A histidine on a helix, with leucines nearby, marks this site on the tRNA (pseudouridine(54)-N(1))-methyltransferase of Aeropyrum pernix. Its ring offers a binder both a hydrogen-bonding partner and a flat face to lie against.

Target sequence: MSLYVVISPTGRTDGNIPARGYAGPSGRLDVIARAYNAILEPNATLAALLMGGPLPPRLLIAPLSCKDIVRSERSFMIEASRALRGRRSCFTVNDEGVEALASLLRRFKPRILLAEKGGDISSHWGEMCSSSPTFIAGSHLDPPHGLIKHLERSLGGFLRVSVGPLSLHTDHVFLLVSALRLPMHATSIEHH

Starting 64-residue minibinder: MLSEDLKIEWRRDEDGNPVVRITNAEGRTLVIEFQENGARLYLDEGRRYDVIFTDDFPVKYRLL

Predicted complex (target, then binder):
């Protein structure tokens, strides 16, 4: 099982998110929703570290196996809001934020930071296709430098990988990475 | 990497959108055309699948 991590410095922590026009008011949780919808591995998990307040940082855990929602941006936002407000959801929220993320990361190796200045993906294909990796990316903003250093001090250094010569947003990066991990001989793709 | 010998080729289409072509050792191909709000995927240069990231056109995507 693979873990996809989005670090969201602005992501709102309390679930007070309007049903429409939510990109700004949510602190760009729409970026996280798109990343979730882009992951092609059906048994993967997305974890989003939300640091935008008003509550202290929280970890949103969104399994791709969730059958309670359709794969749309709005459906993700509604489910995330429900989980952040303490309602029943297939998503979960851990109030320990950064420490919850650190604990989760201990179970997944290698830990790969997807960054434009990373080593070329062709040189790290073995790590990218391992059985239980973590892929870490920013949202619309890069992860805070001090946060990454803090996590590395407790977990060991992250492998920096660039997915290609072109700059891609997080949703496209997760689409590409997850696609490369799936069998190329897949017989069907379910359109939803 | 030799057990997963993949050929990865990048280009841009006529509109400037990124396109990647991935070919495995058996000659099977996956093409991804990256779009502003999603992507188009082609398996073996045939069937097109649309992945949409926004609320305007929800897409459920499963490979077997």
């Amino acid at each position: 099982m693979s873990l996809y991590v989005v670090i969201s410095p602005t992501g709102r922590t309390d679930g007070n998110i309007p049903a429409r026009g939510y990109a700004g008011p949510s602190g760009r949780l729409d970026v996280i929703a798109r990343a979730y919808n882009a992951i092609l591995e059906p048994n993967a998990t997305l974890a989003a570290l939300l640091m935008g307040g008003p509550l202290p940082p929280r970890l949103l855990i969104a399994p791709l196996s969730c059958k309670d929602i359709v794969r749309s941006e709005r459906s993700f936002m509604i489910e995330a809001s429900r989980a952040l407000r303490g309602r029943r959801s297939c998503f979960t929220v851990n109030d320990e934020g950064v420490e919850a993320l650190a604990s989760l990361l201990r179970r997944f190796k290698p830990r790969i930071l997807l960054a434009e200045k990373g080593g070329d993906i062709s040189s790290h294909w073995g790590e990218m296709c391992s059985s239980s990796p973590t892929f870490i990316a920013g949202s619309h903003l890069d992860p805070p430098h001090g946060l990454i250093k803090h996590l590395e001090r407790s977990l060991g250094g992250f492998l920096r990988v660039s997915v290609g010569p072109l700059s891609l947003h997080t949703d496209h990066v997760f689409l590409l990475v997850s696609a490369l991990r799936l069998p190329m001989h897949a017989t069907s793709i379910e359109h939803h | 990497m030799l057990s997963e010998d993949l050929k990865i080729e990048w280009r841009r289409d006529e509109d400037g959108n990124p396109v990647v072509r991935i070919t495995n050792a058996e000659g099977r191909t996956l093409v991804i055309e990256f779009q502003e709000n999603g992507a188009r995927l082609y398996l073996d240069e045939g069937r097109r699948y649309d992945v949409i990231f926004t609320d305007d056109f929800p897409v459920k995507y499963r490979l077997l």

That histidine, target H172, hydrogen-bonds to the binder backbone at Q35 and G38 and touches binder F34 and F53. Binder W10 lies against target G164, P165, L166 and L176. All structures and binding effects here are computed, and only experiments could confirm them. Each round modifies the reference, the best design so far.

## Round 1

T29G/V51S/D55Y gives weaker predicted binding, so the start remains the reference. The new loop tyrosine reaches target R34, N37, A38 and D171, but the binder moves and its G38 loses the bond to target H172. Glycine and serine also favor strands less than the residues they replace, which may contribute.

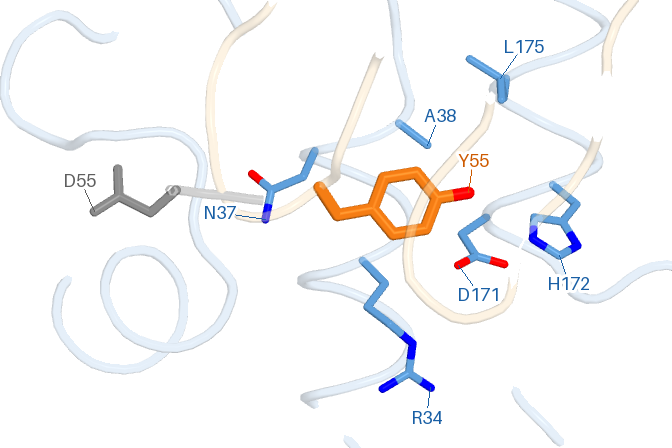
D55Y near target R34, N37 and D171, with the old binder overlaid on the new pose (old side chain gray, new orange, target residues blue). In every panel, a dashed line is a polar contact in that particular model; the description keeps to bonds found in a majority of the models.

## Round 2

I32V/T54N/P58V is inferior by the score and is dropped. Binder positions 54 and 58 only graze the target before and after. In strand 3, I32 rests against target L176, which the shorter valine hardly reaches, so looser hydrophobic packing is one plausible cost.

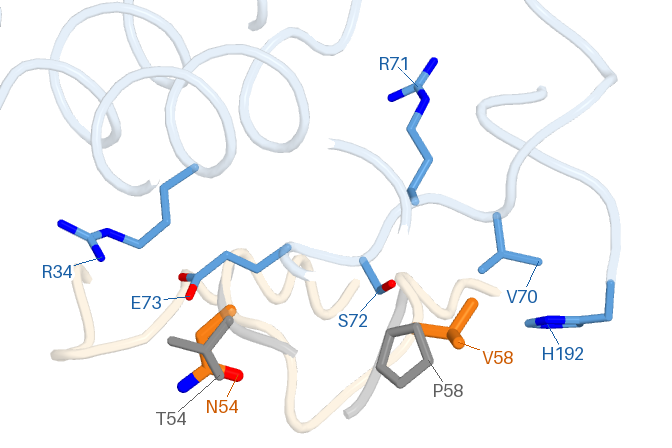
P58V and T54N near target R34, R71, S72 and E73.

## Round 3

With D55S/P58R/Y61K, predicted affinity is lower, and the reference stands. The binder repositions, with S55 bonding to the backbone of target E73 and R58 touching target V70. K61 forms a salt bridge with target E190 but gives up the tyrosine's contacts with target L40 and I189. Because water competes for charged groups, such a trade may not pay.

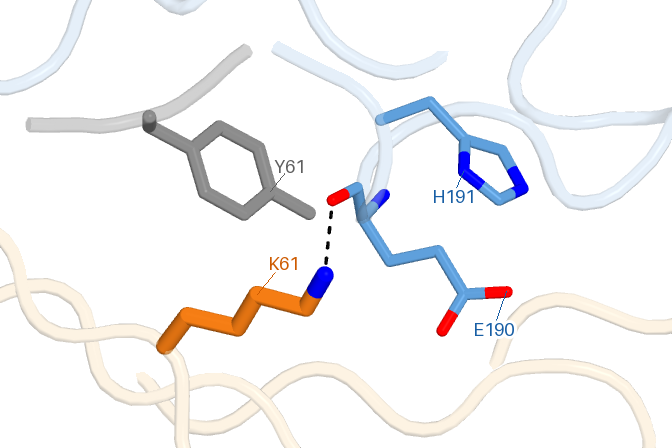
Y61K beside target E190 and H191, with the old binder overlaid on the new pose.

## Round 4

Y61V leaves predicted binding about the same and is not kept. The loop valine touches target H191 and makes a backbone bond with target E190, while binder I32 and F34 lose contact with target L176 and L168, respectively. Gains and losses appear to cancel.

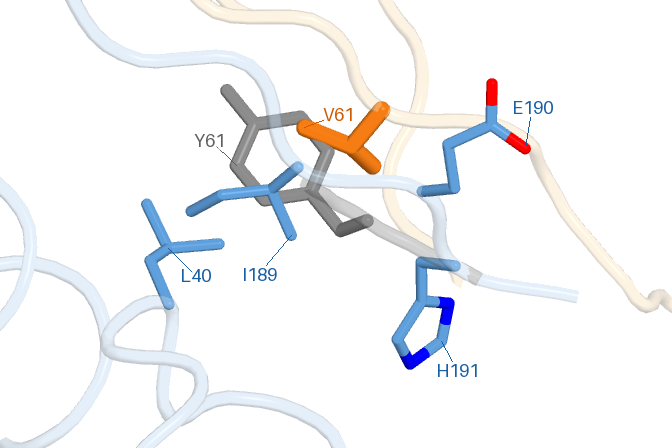
Y61V with target L40, I189, E190 and H191.

## Round 5

Predicted affinity is higher with L64F, which becomes the reference. The binder's last residue exchanges a backbone bond to target T187 for contact with target P42 and L182, nonpolar partners that probably suit the broad ring. Elsewhere, binder N37 gains a hydrogen bond to target R34.

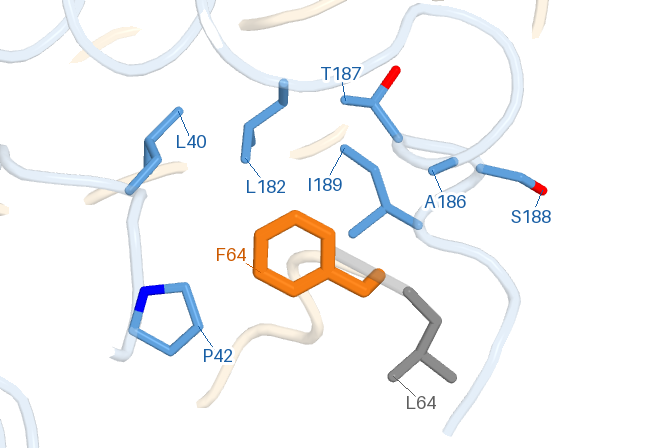
L64F among target L40, P42, L182 and T187.

## Round 6

F53Y/D55P/F64L weakens predicted binding and is set aside. Binder Y53 hydrogen-bonds to target D171 and H172 but leaves L175, and P55 lacks the bond that D55 makes to target S72 in this reference. Restoring L64 also undoes the previous gain, so the tyrosine cannot be judged separately.

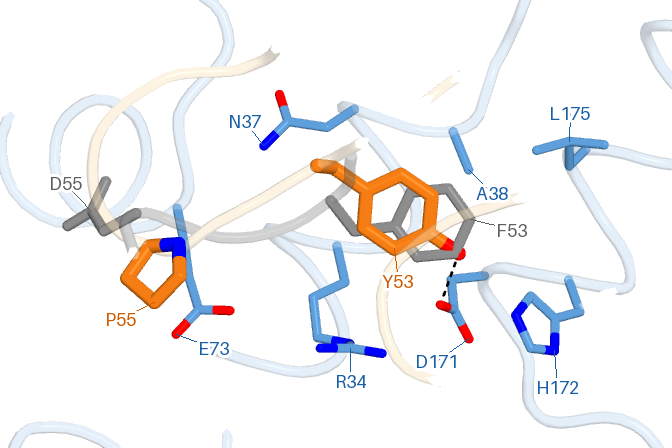
F53Y and D55P near target E73, D171, H172 and L175.

## Round 7

I22W is inferior by the score and is not retained. In strand 2, isoleucine touches target L180, and tryptophan adds I121, W125 and L176. However, binder R28, N37 and Y49 all lose contacts, suggesting that fitting the large ring disturbs the interface elsewhere.

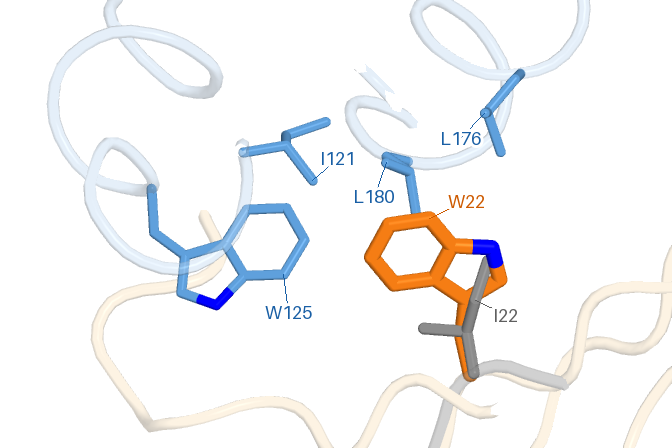
I22W among target I121, W125, L176 and L180.

## Round 8

Predicted binding is far weaker for I22D/D55T/L63Y, which is discarded. The binder cannot be placed reliably, so its new contacts are unknown. Putting a charge where I22 meets target L180 is a likely liability, though the two loop substitutions may also matter.

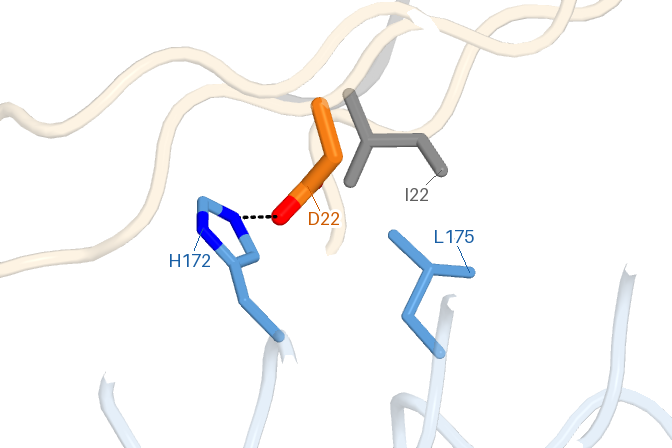
I22D with target H172 and L175, with the old binder overlaid on the new pose.

## Round 9

I8F/N37Q/L43T is about level by the score, and the reference holds. In strand 1, F8 settles against target I121, S122 and L180, where isoleucine makes little contact. Binder Q37 loses the bond to target R34, perhaps offsetting that gain, while position 43 swaps target T187 for A186.

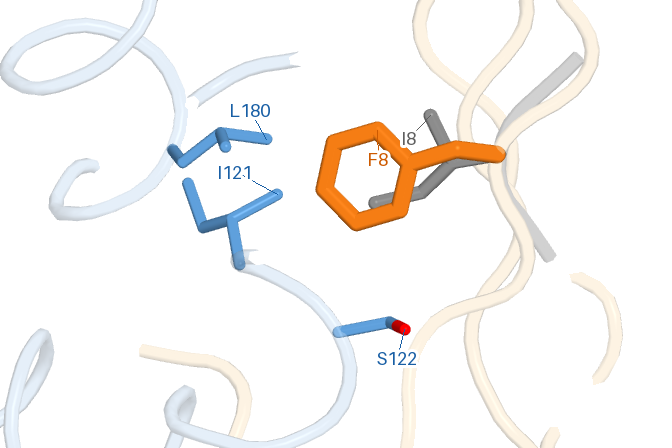
I8F beside target I121, S122 and L180.

## Round 10

R28E/N37I/D55T has much lower predicted affinity and is rejected. Binder E28 keeps target M184 but loses H185, I37 cannot supply the side-chain bond to target R34, and T55 retains only a backbone link to target E73. Binder I32 also leaves target L176. The drop may reflect these losses together.

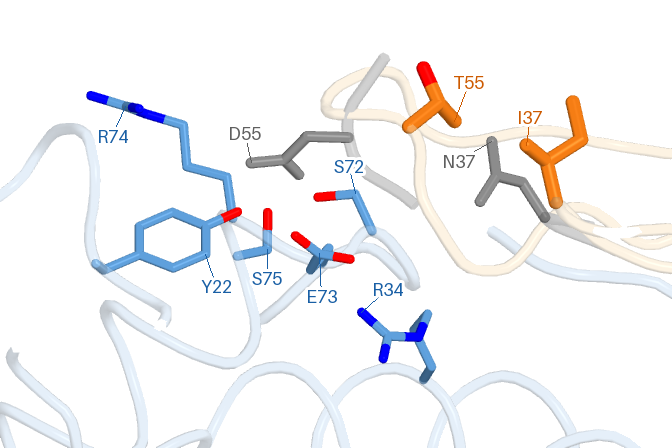
D55T and N37I near target R34, S72, E73 and R74.

## Round 11

By the score, I32W/Y49W/V51M is far inferior, leaving the reference unchanged. Binder W32 meets target L175 and A179 instead of L176, W49 loses target I189, and M51 keeps target L175 but not L40. The binder sits differently, as might happen if three enlarged strand residues crowd the interface.

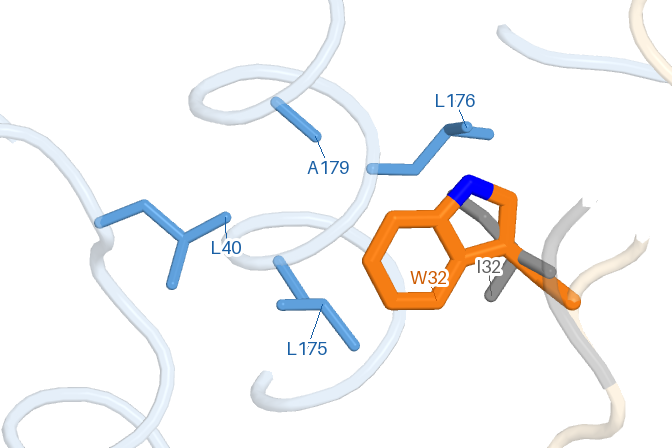
I32W among target L40, L175, L176 and A179.

## Round 12

P18T/D55T/F64H makes predicted binding much weaker and is dropped. No trustworthy placement emerges, so only the old contacts offer clues. Binder P18 lies against target L166 and L168, and F64 against target P42 and L182. More polar replacements may suit both patches poorly.

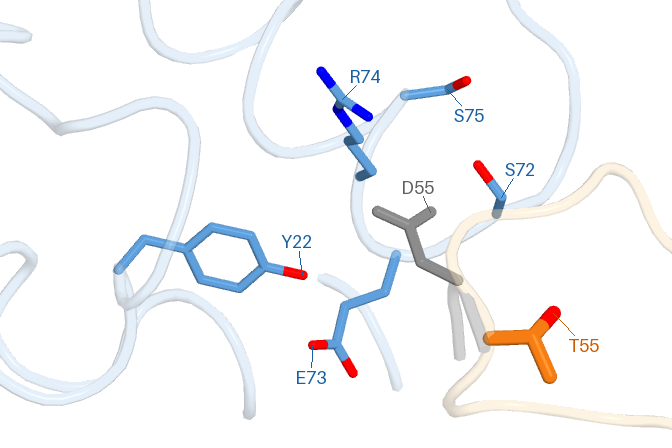
D55T near target Y22, S72, E73 and R74.

## Round 13

With N37Y, predicted affinity is essentially unchanged, and the substitution is not kept. The binder moves, and its loop tyrosine finds no lasting partner in place of target R34. This single substitution suggests that the asparagine's hydrogen bond is dispensable, so its loss alone probably does not explain round 10.

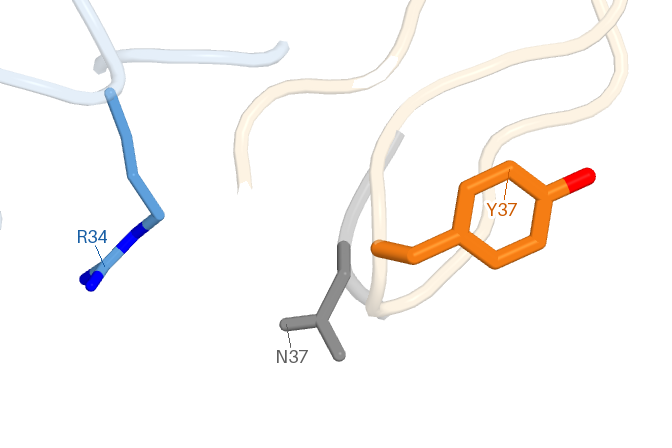
Binder N37Y beside target R34.

## Round 14

R28E/E45D/R47Y is slightly superior by the score and joins L64F in the reference. Binder position 28 loses its hold on target M184 and H185, while positions 45 and 47 have no persistent partner before or after. The contacts do not explain this small gain.

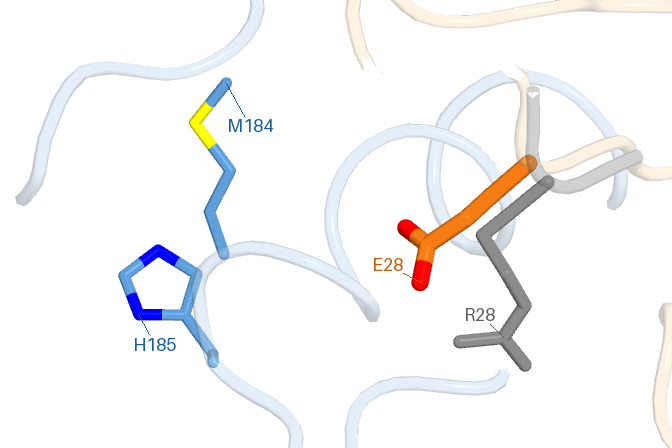
R28E with target M184 and H185.

## Round 15

Predicted binding stays about the same with S3Y/I8L/V51H, so the reference remains. The binder reorients, with L8 meeting target W125 and Y3 only brushing the surface. H51 loses the valine's contacts with target L40 and L175, and binder F53 loses target R34 and A38. One part of the interface seems to gain at another's expense.

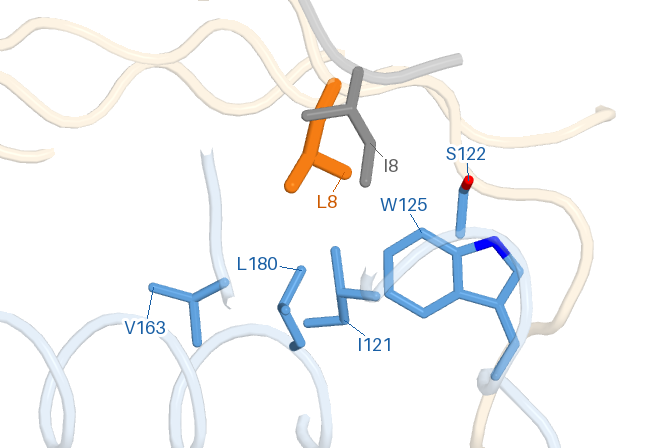
I8L near target I121, S122 and W125, with the old binder overlaid on the new pose.

## Round 16

For W10L/F53Y/T54S, predicted affinity is far lower, and nothing carries forward. The modelled placement is too uncertain to interpret. Binder W10 and F53 both make broad contacts in the reference, and leucine probably cannot cover the target's G164 to L168 loop as tryptophan does, although the effects cannot be separated.

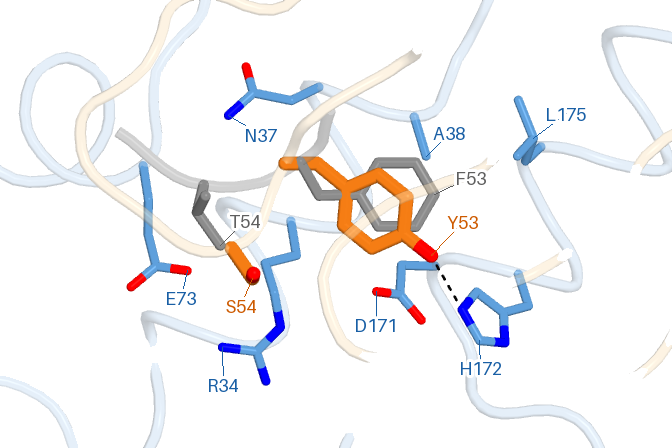
F53Y and T54S near target R34, D171, H172 and L175.

## Round 17

W10Y/F53Y/D55P is far inferior by the score and is discarded. Binder Y10 bonds to the backbone of target V163 but loses L168 and L176, while Y53 loses target H172 and L175. P55 makes a backbone bond to target R74, and binder G38 loses its bond to target H172. The new bonds apparently cannot replace close contact with that helix.

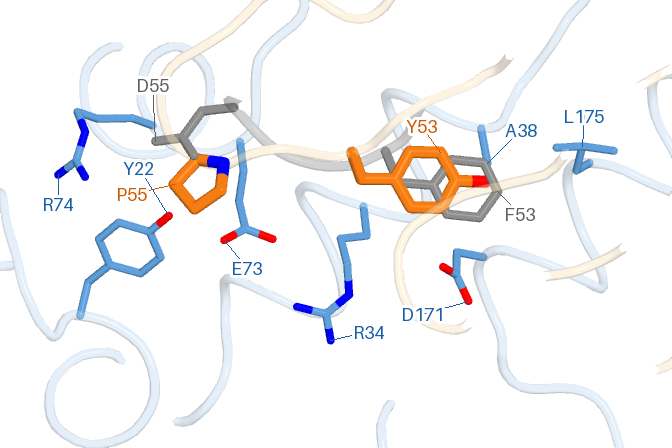
F53Y and D55P near target R34, R74, D171 and L175.

## Round 18

E4K/L6S/Q35L gives stronger predicted binding and becomes the reference. Binder K4 grazes target W125, S6 still rests against it, and L35 preserves the backbone bond to target H172. Binder L2 gains target C129 and L180, and the S3 backbone bonds to target W125. A better-seated N-terminus may be responsible, but no substitution is isolated.

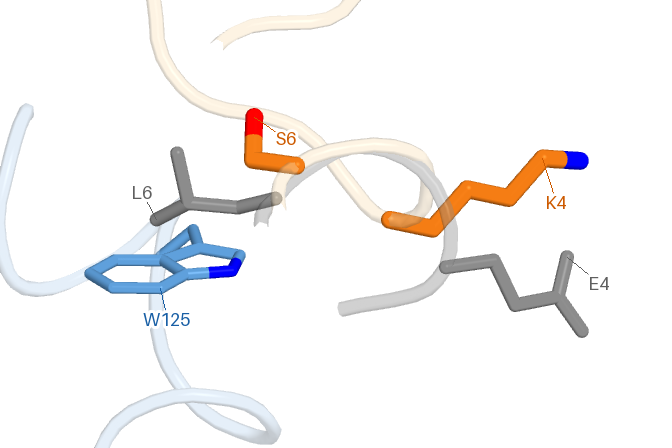
L6S and E4K beside target W125.

## Round 19

D5N makes no clear difference to predicted affinity and is not adopted. Neither aspartate nor asparagine engages the target consistently from this loop, which suggests that the charge matters little here.

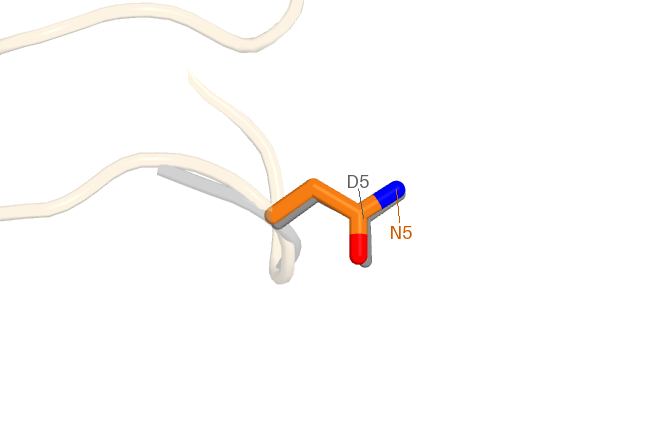
D5N, with no target residue close enough to be drawn.

## The resulting design

The best design comes from round 18 and carries E4K/L6S/R28E/Q35L/E45D/R47Y/L64F. Its predicted binding is far stronger than the start's, and its interface is modelled with confidence.

Final sequence: MLSKDSKIEWRRDEDGNPVVRITNAEGETLVIEFLENGARLYLDDGYRYDVIFTDDFPVKYRLF

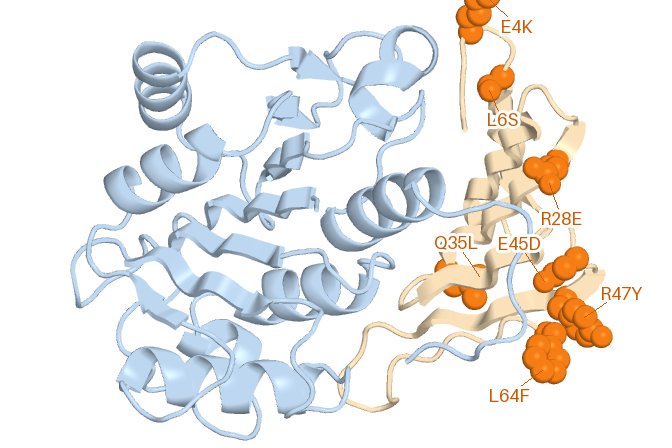
The final complex, with the target pale blue, the binder pale orange and side chains that differ from the start as orange spheres.

The predictions favor a hydrophobic sheet over the target's H172 to L180 helix, with the starting aromatic anchors intact. Binder W10 covers the target's G164 to L168 loop, F34 meets target L168, H172 and L176, and F53 sits among target R34, A38, D171, H172 and L175. Every variant at 10 or 53 fares worse, though always alongside other substitutions. Backbone bonds from binder positions 35 and 38 secure target H172.

Around these anchors, the models favor moderate nonpolar side chains at binder P18, I22, I32 and V51, and an N-terminus lying along target W125. Phenylalanine at binder position 64 helps as a single substitution, although it is not among the final model's steady contacts. Binder positions 5, 37 and 61 each tolerate the single substitution tried.

The predictions argue against tryptophan at binder position 22 and, less directly, against charge there, resizing I32, or trading nonpolar contact for extra hydrogen bonds. Replacing D55 also calls for caution, since every combination that does so fares worse. Above all, they favor additions that leave the central packing undisturbed.